# Recognition of an Amino-Acid Acetyltransferase by a Nanobody

The target is an amino-acid acetyltransferase from Pseudomonadota, or possibly one domain of it: MKLTTVSNKRRLIIEIGYFSLMKRDNSVIGCAALYPYPDEKTAELGCVVVSPEYRKNGLADILLQHIETQARAQGLTQLFCLTTHTSHWFMERGFAPAALSDLPAKKQAFYNAGRRSKPYVKSLN

The starting binder is a nanobody (VHH) of 115 residues: QVQLVESGGGLVQAGGSLRLSCAASGFLSPFRSGYWYRQAPGKEREWVAAIFRDDGTTEYADSVKGRFTISRDNAKNTVYLQMNSLKPEDTAVYYCYVRRGGPYWGQGTQVTVSA

A model of the two together, with the target as the first chain:
Amino acid sequence: MKLTTVSNKRRLIIEIGYFSLMKRDNSVIGCAALYPYPDEKTAELGCVVVSPEYRKNGLADILLQHIETQARAQGLTQLFCLTTHTSHWFMERGFAPAALSDLPAKKQAFYNAGRRSKPYVKSLN
Amino acid sequence: QVQLVESGGGLVQAGGSLRLSCAASGFLSPFRSGYWYRQAPGKEREWVAAIFRDDGTTEYADSVKGRFTISRDNAKNTVYLQMNSLKPEDTAVYYCYVRRGGPYWGQGTQVTVSA
């Protein structure tokens, strides 16, 4: 278990498996996930969520920045995500629309076109 | 070795047009997807347009929709950005980006749009 202190001493990010959990005092107030595909030097960014009470405070950006730092430390050069409703948030932060063929081969095999989510990618270089 | 070279930038008055080119060399096969990004002074790099190899589909940032057109010539391994009705807000360094075995960025070409 890794602990990473953000600029506010009352907030901590804890890394457990694929997840990074942001805590305030004893409560989890946000989480994000990083699922690496090292053979293709990319990773899926999953579940970037912040508790409703803490939204609009920039905490999702802190989680994203933490995930990007973690991904770069692993030698990854790209993140991707699948989203239906938050594409503008991601595009404002450097993500671009992507084709299914830009995803890892294993992820392509499990992609369900009926789910309406679309892939977005961000270069980490 | 893989290289991307942008060209076609310059100074143009508002309302004018420019066509950017990104010539790729060192690739064994055509691009999967081609992208244009831009970075204005003091801002983070932002996506502008994409073209996808498999079906030729194009996508555009809302700020350039209807004014910019991305295209490609697979025989020349080149991606283009036609920029019409240019505005001062379009002033930036424009970068091409391709993903083929890894991320590849061009060095950028300056576009300056004067009022």

The site centres on the target stretch from Ala96 to Asp102, which passes from a loop into a helix. Around it lie Met91 in a helix, Lys41, Thr42, Gln78, Val121 and Ser123 in strands, and Glu40, Thr77 and Asn125 in loops. The nanobody meets this surface with all three complementarity-determining regions (CDRs) and with its framework, where Trp47 rests on target Met91, Ala96 and Pro97, and Trp105 lies against target Ser123 and hydrogen-bonds to it.

All structures and binding outcomes here are computational estimates, and none has been measured. Residues are numbered sequentially along each chain, not by an antibody scheme. Each mutant is made from, and compared with, the best design so far, called the template.

## 1. Y35T

The binder is altered by Y35T, and its predicted grip on the target loosens. Tyr35 in CDR1 lies against target Ala96 and hydrogen-bonds to Asp102 and the backbone of Pro97. Threonine keeps a hydroxyl but probably holds it too close to the main chain to reach these partners. The mutant cannot be placed reliably on the target, and the template stays.

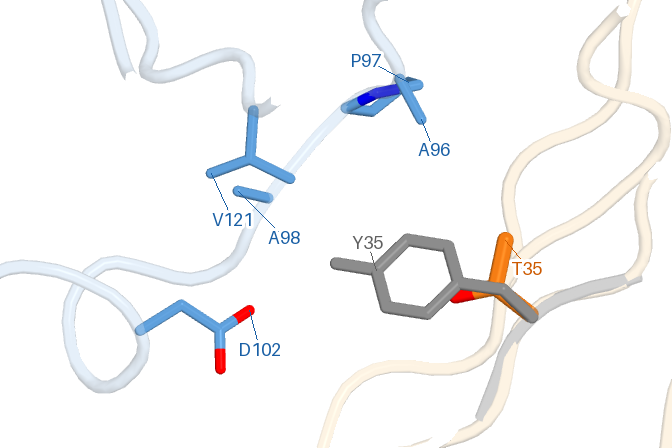
Y35T is overlaid on the template's pose near target Ala96, Pro97 and Asp102, with the old side chain gray, the new one orange and target residues blue. Here and below, any dashes link polar atoms that lie close in one sampled model; a bond that most other predictions lack is treated as absent in the text.

## 2. D54Y

With D54Y, the binder is predicted to hold the target more loosely. Asp54 in CDR2 hydrogen-bonds to target Ser101, whereas the tyrosine mutant has no dependable binding geometry. The large ring may be hard to accommodate beside the target helix. Asp54 is retained.

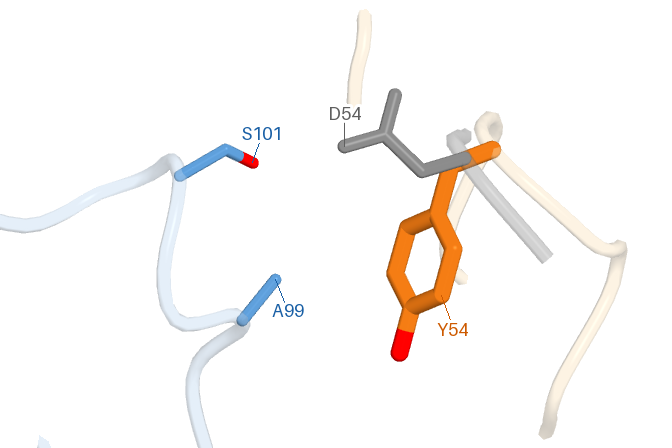
D54Y is shown with target Ala99 and Ser101.

## 3. Y35I

Against the template, Y35I is probably the weaker binder. Isoleucine offers a nonpolar surface that might suit target Ala96, but it is shorter than tyrosine and cannot supply the hydrogen bonds to Pro97 and Asp102. Again the placement is uncertain. Hydrophobicity alone appears insufficient here, and Tyr35 stays.

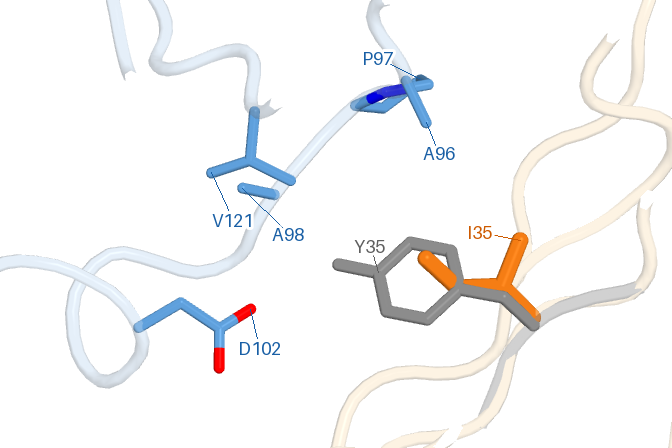
Y35I is superposed on the template's pose beside target Ala96, Pro97 and Asp102.

## 4. F52I

The F52I mutant shows reduced binding in the model. Phe52 in CDR2 covers target Pro97, Ala98 and Ala99, whose small nonpolar side chains suit a flat aromatic face. Branched isoleucine presumably covers them less well, although no trustworthy complex emerges to show this. The change is dropped.

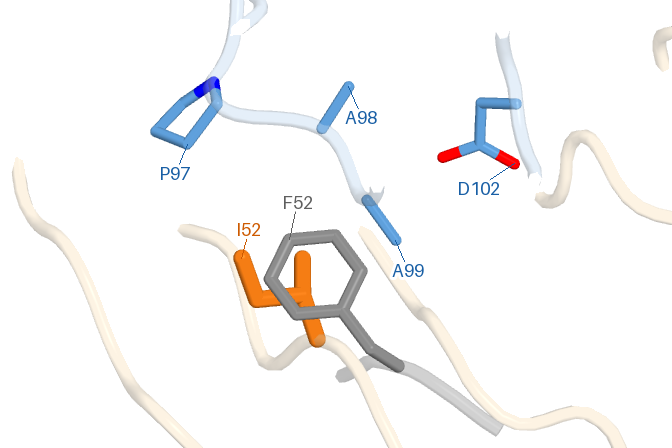
F52I is shown beside target Pro97, Ala98, Ala99 and Asp102.

## 5. R99I

R99I gives a better predicted binder. Arg99 in CDR3 lies against target Gln78 and hydrogen-bonds to it and to the backbone of Asp102. Isoleucine gives up those bonds and simply rests against Asp102. A long, charged side chain is costly to immobilize and strip of water, so a compact nonpolar one may be the better bargain. This mutant becomes the template.

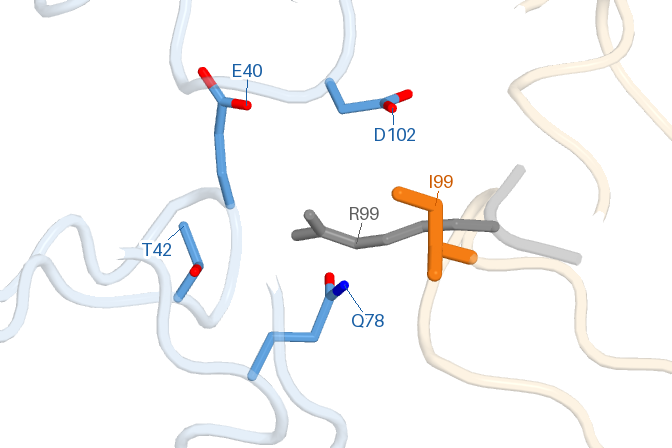
R99I is shown among target Glu40, Thr42, Gln78 and Asp102.

## 6. R53Q and D54G

The binder is altered in CDR2 by R53Q and D54G, and its predicted grip stays about as it was. Arg53 leans on target Ser101; glutamine keeps that contact and adds hydrogen bonds to the serine's side chain and backbone. Meanwhile Gly54 loses the aspartate's bond to the same residue. The changes may offset each other, or neither may matter much. Neither is carried forward.

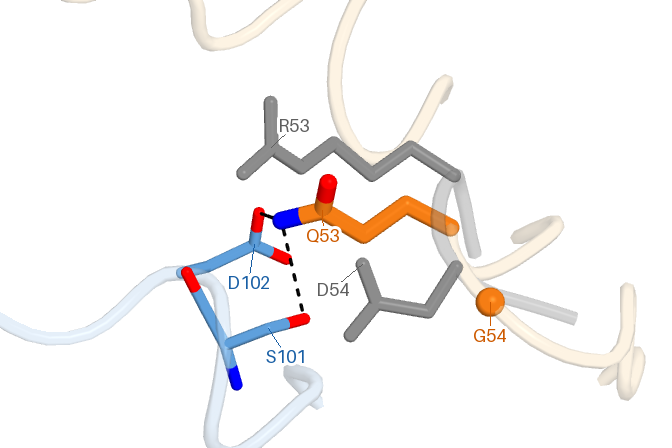
R53Q and D54G are shown with target Ser101 and Asp102.

## 7. P103G

With P103G, the binder is expected to hold the target more tightly. Pro103 in CDR3 sits against target Thr77 and Asn125, while glycine only grazes Thr77 and Gln78. The gains appear elsewhere: binder Gly102 forms a backbone-to-backbone hydrogen bond with target Glu40, binder Tyr97 recovers its starting bond to Gln78, and binder Ser33 adds a backbone bond to Asp102. Removing proline's constraint plausibly lets the loop, and the binder with it, settle more favorably. P103G joins the template.

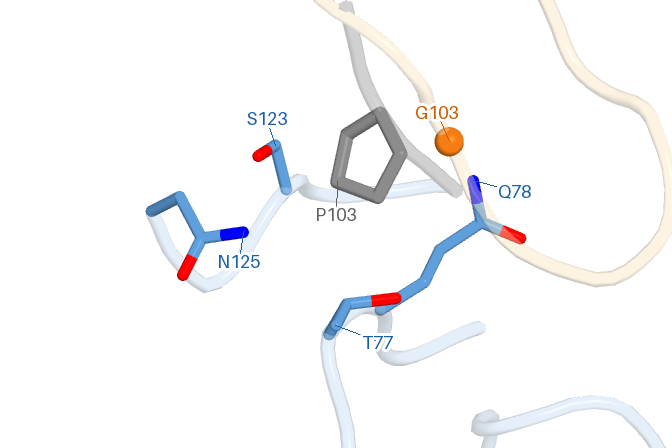
P103G is shown near target Thr77, Gln78, Ser123 and Asn125.

## 8. T57G and G102Q

Against the template, the mutant with T57G and G102Q is probably the stronger binder. Position 57 in CDR2 makes no lasting target contact as either threonine or glycine. In CDR3, Gly102's backbone bond to target Glu40 gives way to contact between Gln102 and target Lys41, whose long side chain offers a surface for glutamine to lie along. That is the visible difference, but an indirect effect of Gly57 cannot be excluded. Both changes enter the template.

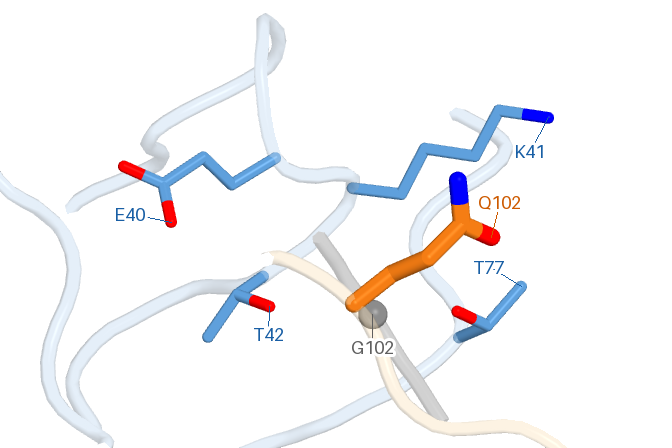
G102Q is shown with target Glu40, Lys41, Thr42 and Thr77.

## 9. D54L and I99K

The mutant with D54L and I99K shows greatly reduced binding in the model. Leu54 loses the bond to target Ser101 and finds no stable replacement. Ile99, which in this template touches both Asp102 and Val121 of the target, becomes a lysine that bonds to Gln78 and still meets Asp102, but leaves Val121.

Binder Tyr35 also loses contact with Val121, Tyr97 its bond to Gln78, and Ser33 its backbone bond to Asp102. A long cation at position 99 may disturb these neighbors, but Leu54 could share responsibility. Both changes are discarded.

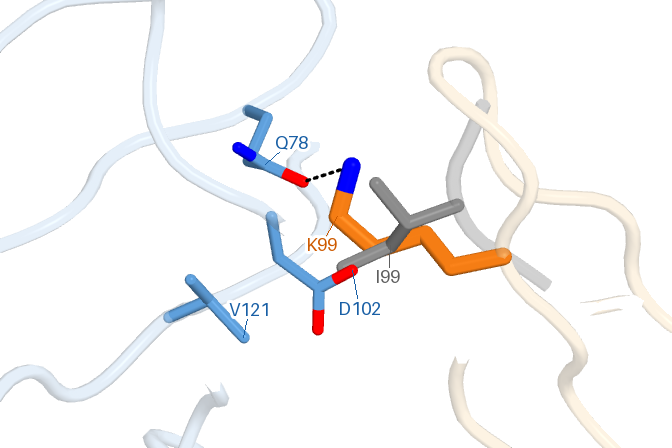
I99K is shown among target Gln78, Asp102 and Val121.

## 10. D54E

D54E brings essentially no change in predicted binding. Glutamate keeps the charge but is longer by a methylene, and it only brushes target Ser101 where aspartate makes a hydrogen bond. That bond therefore seems to contribute little. The template keeps Asp54.

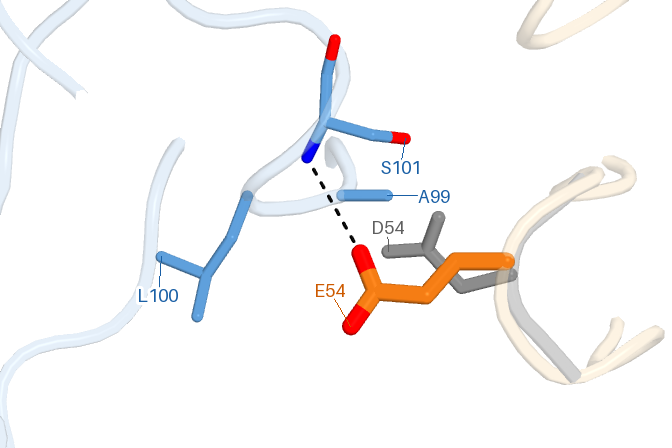
D54E is shown beside target Ala99, Leu100 and Ser101.

## 11. S33D

The binder is altered by S33D, and its predicted grip loosens sharply. Ser33 in CDR1 hydrogen-bonds to target Asp102 through both side chain and backbone. Aspartate removes the hydroxyl donor and would set one negative charge against another, a likely reason why no convincing complex is found. Ser33 stays.

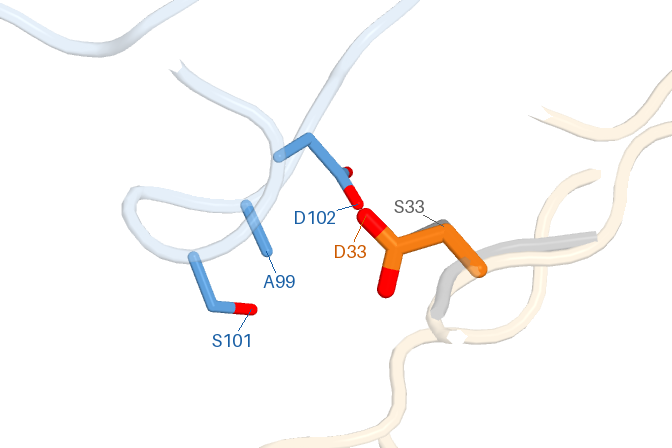
S33D is overlaid on the template's pose near target Ala99, Ser101 and Asp102.

## 12. A50L

With A50L, the binder is predicted to hold the target far more loosely. Ala50 in CDR2 only just reaches target Pro97. Leucine makes fuller contact, but binder Phe52 loses Pro97, Ile99 loses Val121, and Ser33 loses its backbone bond to Asp102. The extra bulk seems to act as a wedge, gaining a local contact at the expense of the wider fit. Alanine is retained.

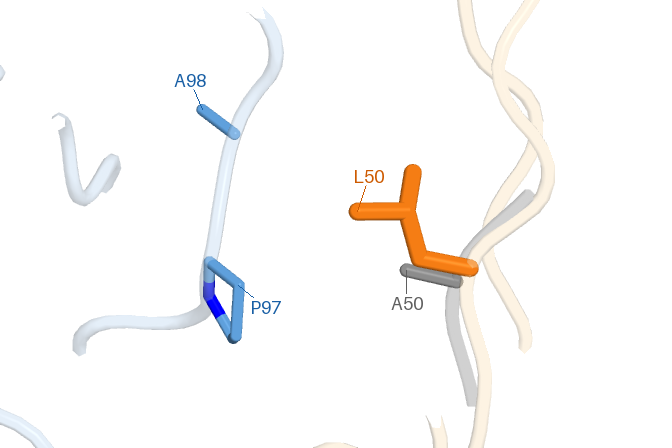
A50L is shown with target Pro97 and Ala98.

## 13. D54N

Against the template, D54N is probably an equally good binder. Asparagine has aspartate's shape without its charge and keeps no persistent contact with target Ser101 or its neighbors. Neither the charge nor the hydrogen bond appears necessary at position 54. The template is unchanged.

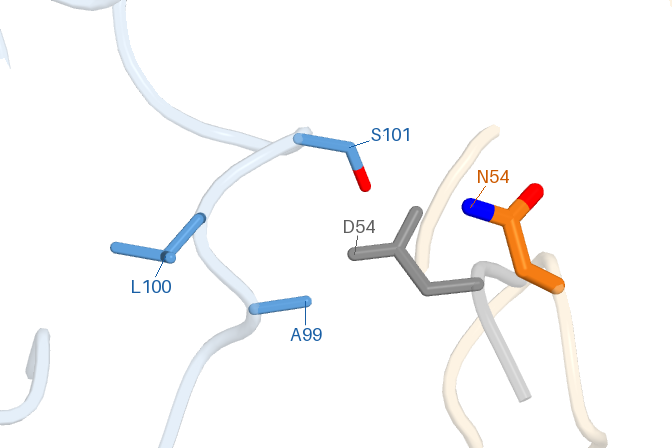
D54N is shown beside target Ala99, Leu100 and Ser101.

## 14. E59D

The E59D mutant shows about the same binding in the model. Glu59 in CDR2 rests against target Pro97, and the shorter aspartate does likewise. A proline ring offers no charged partner, so the exact reach of the carboxylate may matter little. Glu59 stays.

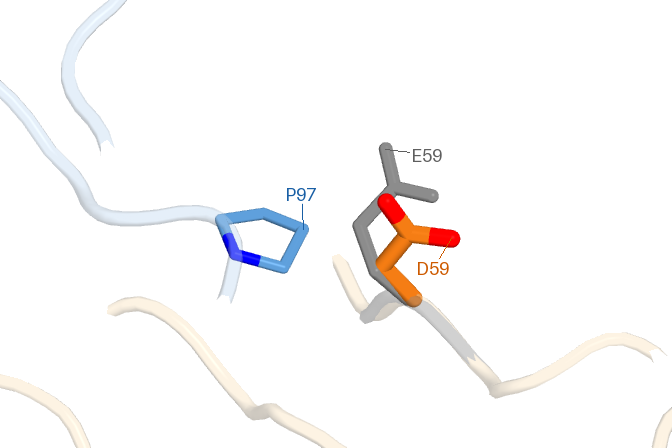
E59D is shown next to target Pro97.

## 15. Y35S

Y35S gives a much worse predicted binder. In this template, Tyr35 lies against target Ala96 and Val121 and hydrogen-bonds to the backbone of Pro97. Serine is too short to span these partners, and the model finds no reliable fit. Together with the threonine and isoleucine mutants, this suggests that the position needs tyrosine's reach and broad ring. The change is rejected.

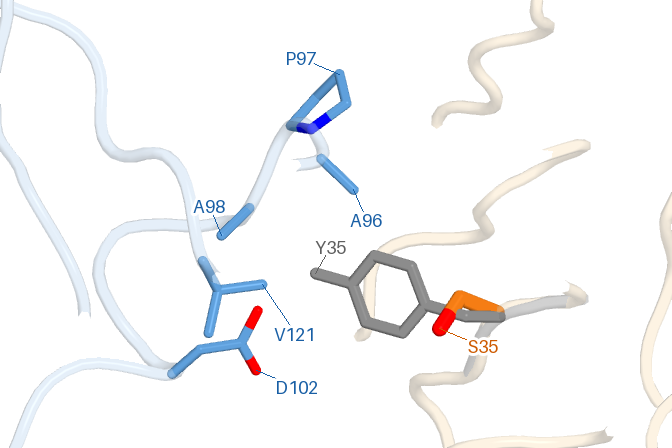
Y35S is superposed on the template's pose near target Ala96, Pro97 and Val121.

## 16. Y97T

The binder is altered by Y97T, and its predicted grip becomes much looser. Tyr97 in CDR3 lies on target Ser123 and hydrogen-bonds to Gln78; threonine keeps hold of neither. Binder Arg100 gains a salt bridge to target Glu40 and contacts with Asp102, including a bond to its backbone, but Gln102 leaves target Lys41 and Ser33 loses its backbone bond to Asp102. The loop apparently rearranges without its aromatic anchor, and the new contacts do not compensate. Tyr97 is kept.

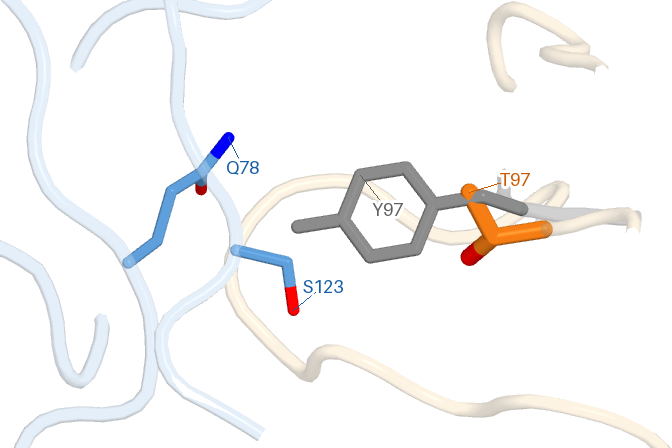
Y97T is shown with target Gln78 and Ser123.

## 17. E59A and I99T

With E59A and I99T, the binder is expected to hold the target more loosely. Ala59 still touches target Pro97, as glutamate does. Thr99 trades isoleucine's packing against target Asp102 and Val121 for a hydrogen bond to Asp102, and binder Ser33 loses its backbone bond to that aspartate. Lost nonpolar contact is a plausible cause, though the two changes are not separated. Neither is adopted.

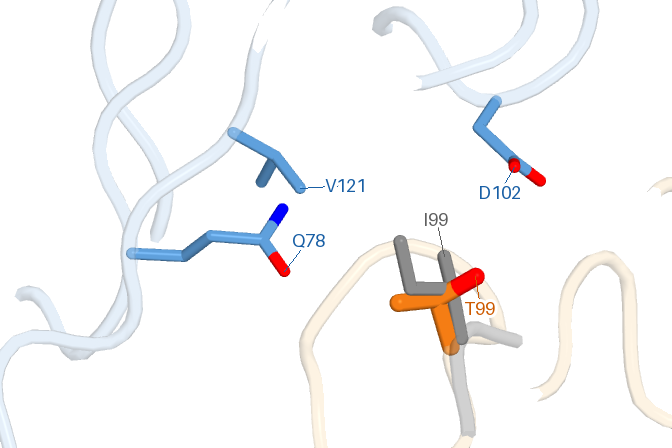
I99T is shown among target Gln78, Asp102 and Val121.

## What the target asks of a binder

The best design is mutant 8, which carries T57G, R99I, G102Q and P103G. It is predicted to bind far better than the starting nanobody, with a confidently modelled interface.

Its sequence is: QVQLVESGGGLVQAGGSLRLSCAASGFLSPFRSGYWYRQAPGKEREWVAAIFRDDGGTEYADSVKGRFTISRDNAKNTVYLQMNSLKPEDTAVYYCYVIRGQGYWGQGTQVTVSA

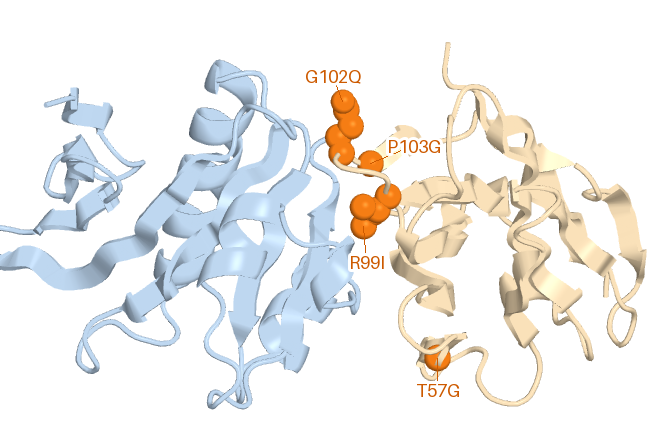
The final complex is shown with the target pale blue, the binder pale orange and the side chains that differ from the start as orange spheres.

The predictions favor an aromatic core. Binder Tyr35 spans target Ala96, Pro97 and Val121, Phe52 covers Pro97 through Ala99, and Tyr97 bridges Gln78 and Ser123. Every smaller replacement tried at these positions weakens predicted binding. Framework Trp47 and Trp105 add further contact, and Arg45 bonds to the backbone of target Asn125, but these residues are untested.

Around that core, the predictions favor a small hydrogen-bond donor at binder position 33, facing target Asp102, and a small side chain at 50, beside Pro97. In CDR3 they favor nonpolar isoleucine at 99, against Asp102 and Val121, and flexible glycine at 103. Glutamine at 102 is supported only in combination with Gly57. Position 54 accepts aspartate, glutamate or asparagine, and 59 accepts either acid.

The models argue against an acid at 33, added bulk at 50, tyrosine at 54 and arginine at 99; lysine and threonine at 99 also fare poorly, though only paired changes test them. An added hydrogen bond or salt bridge is no assurance of better predicted binding when it comes at the expense of the surrounding fit.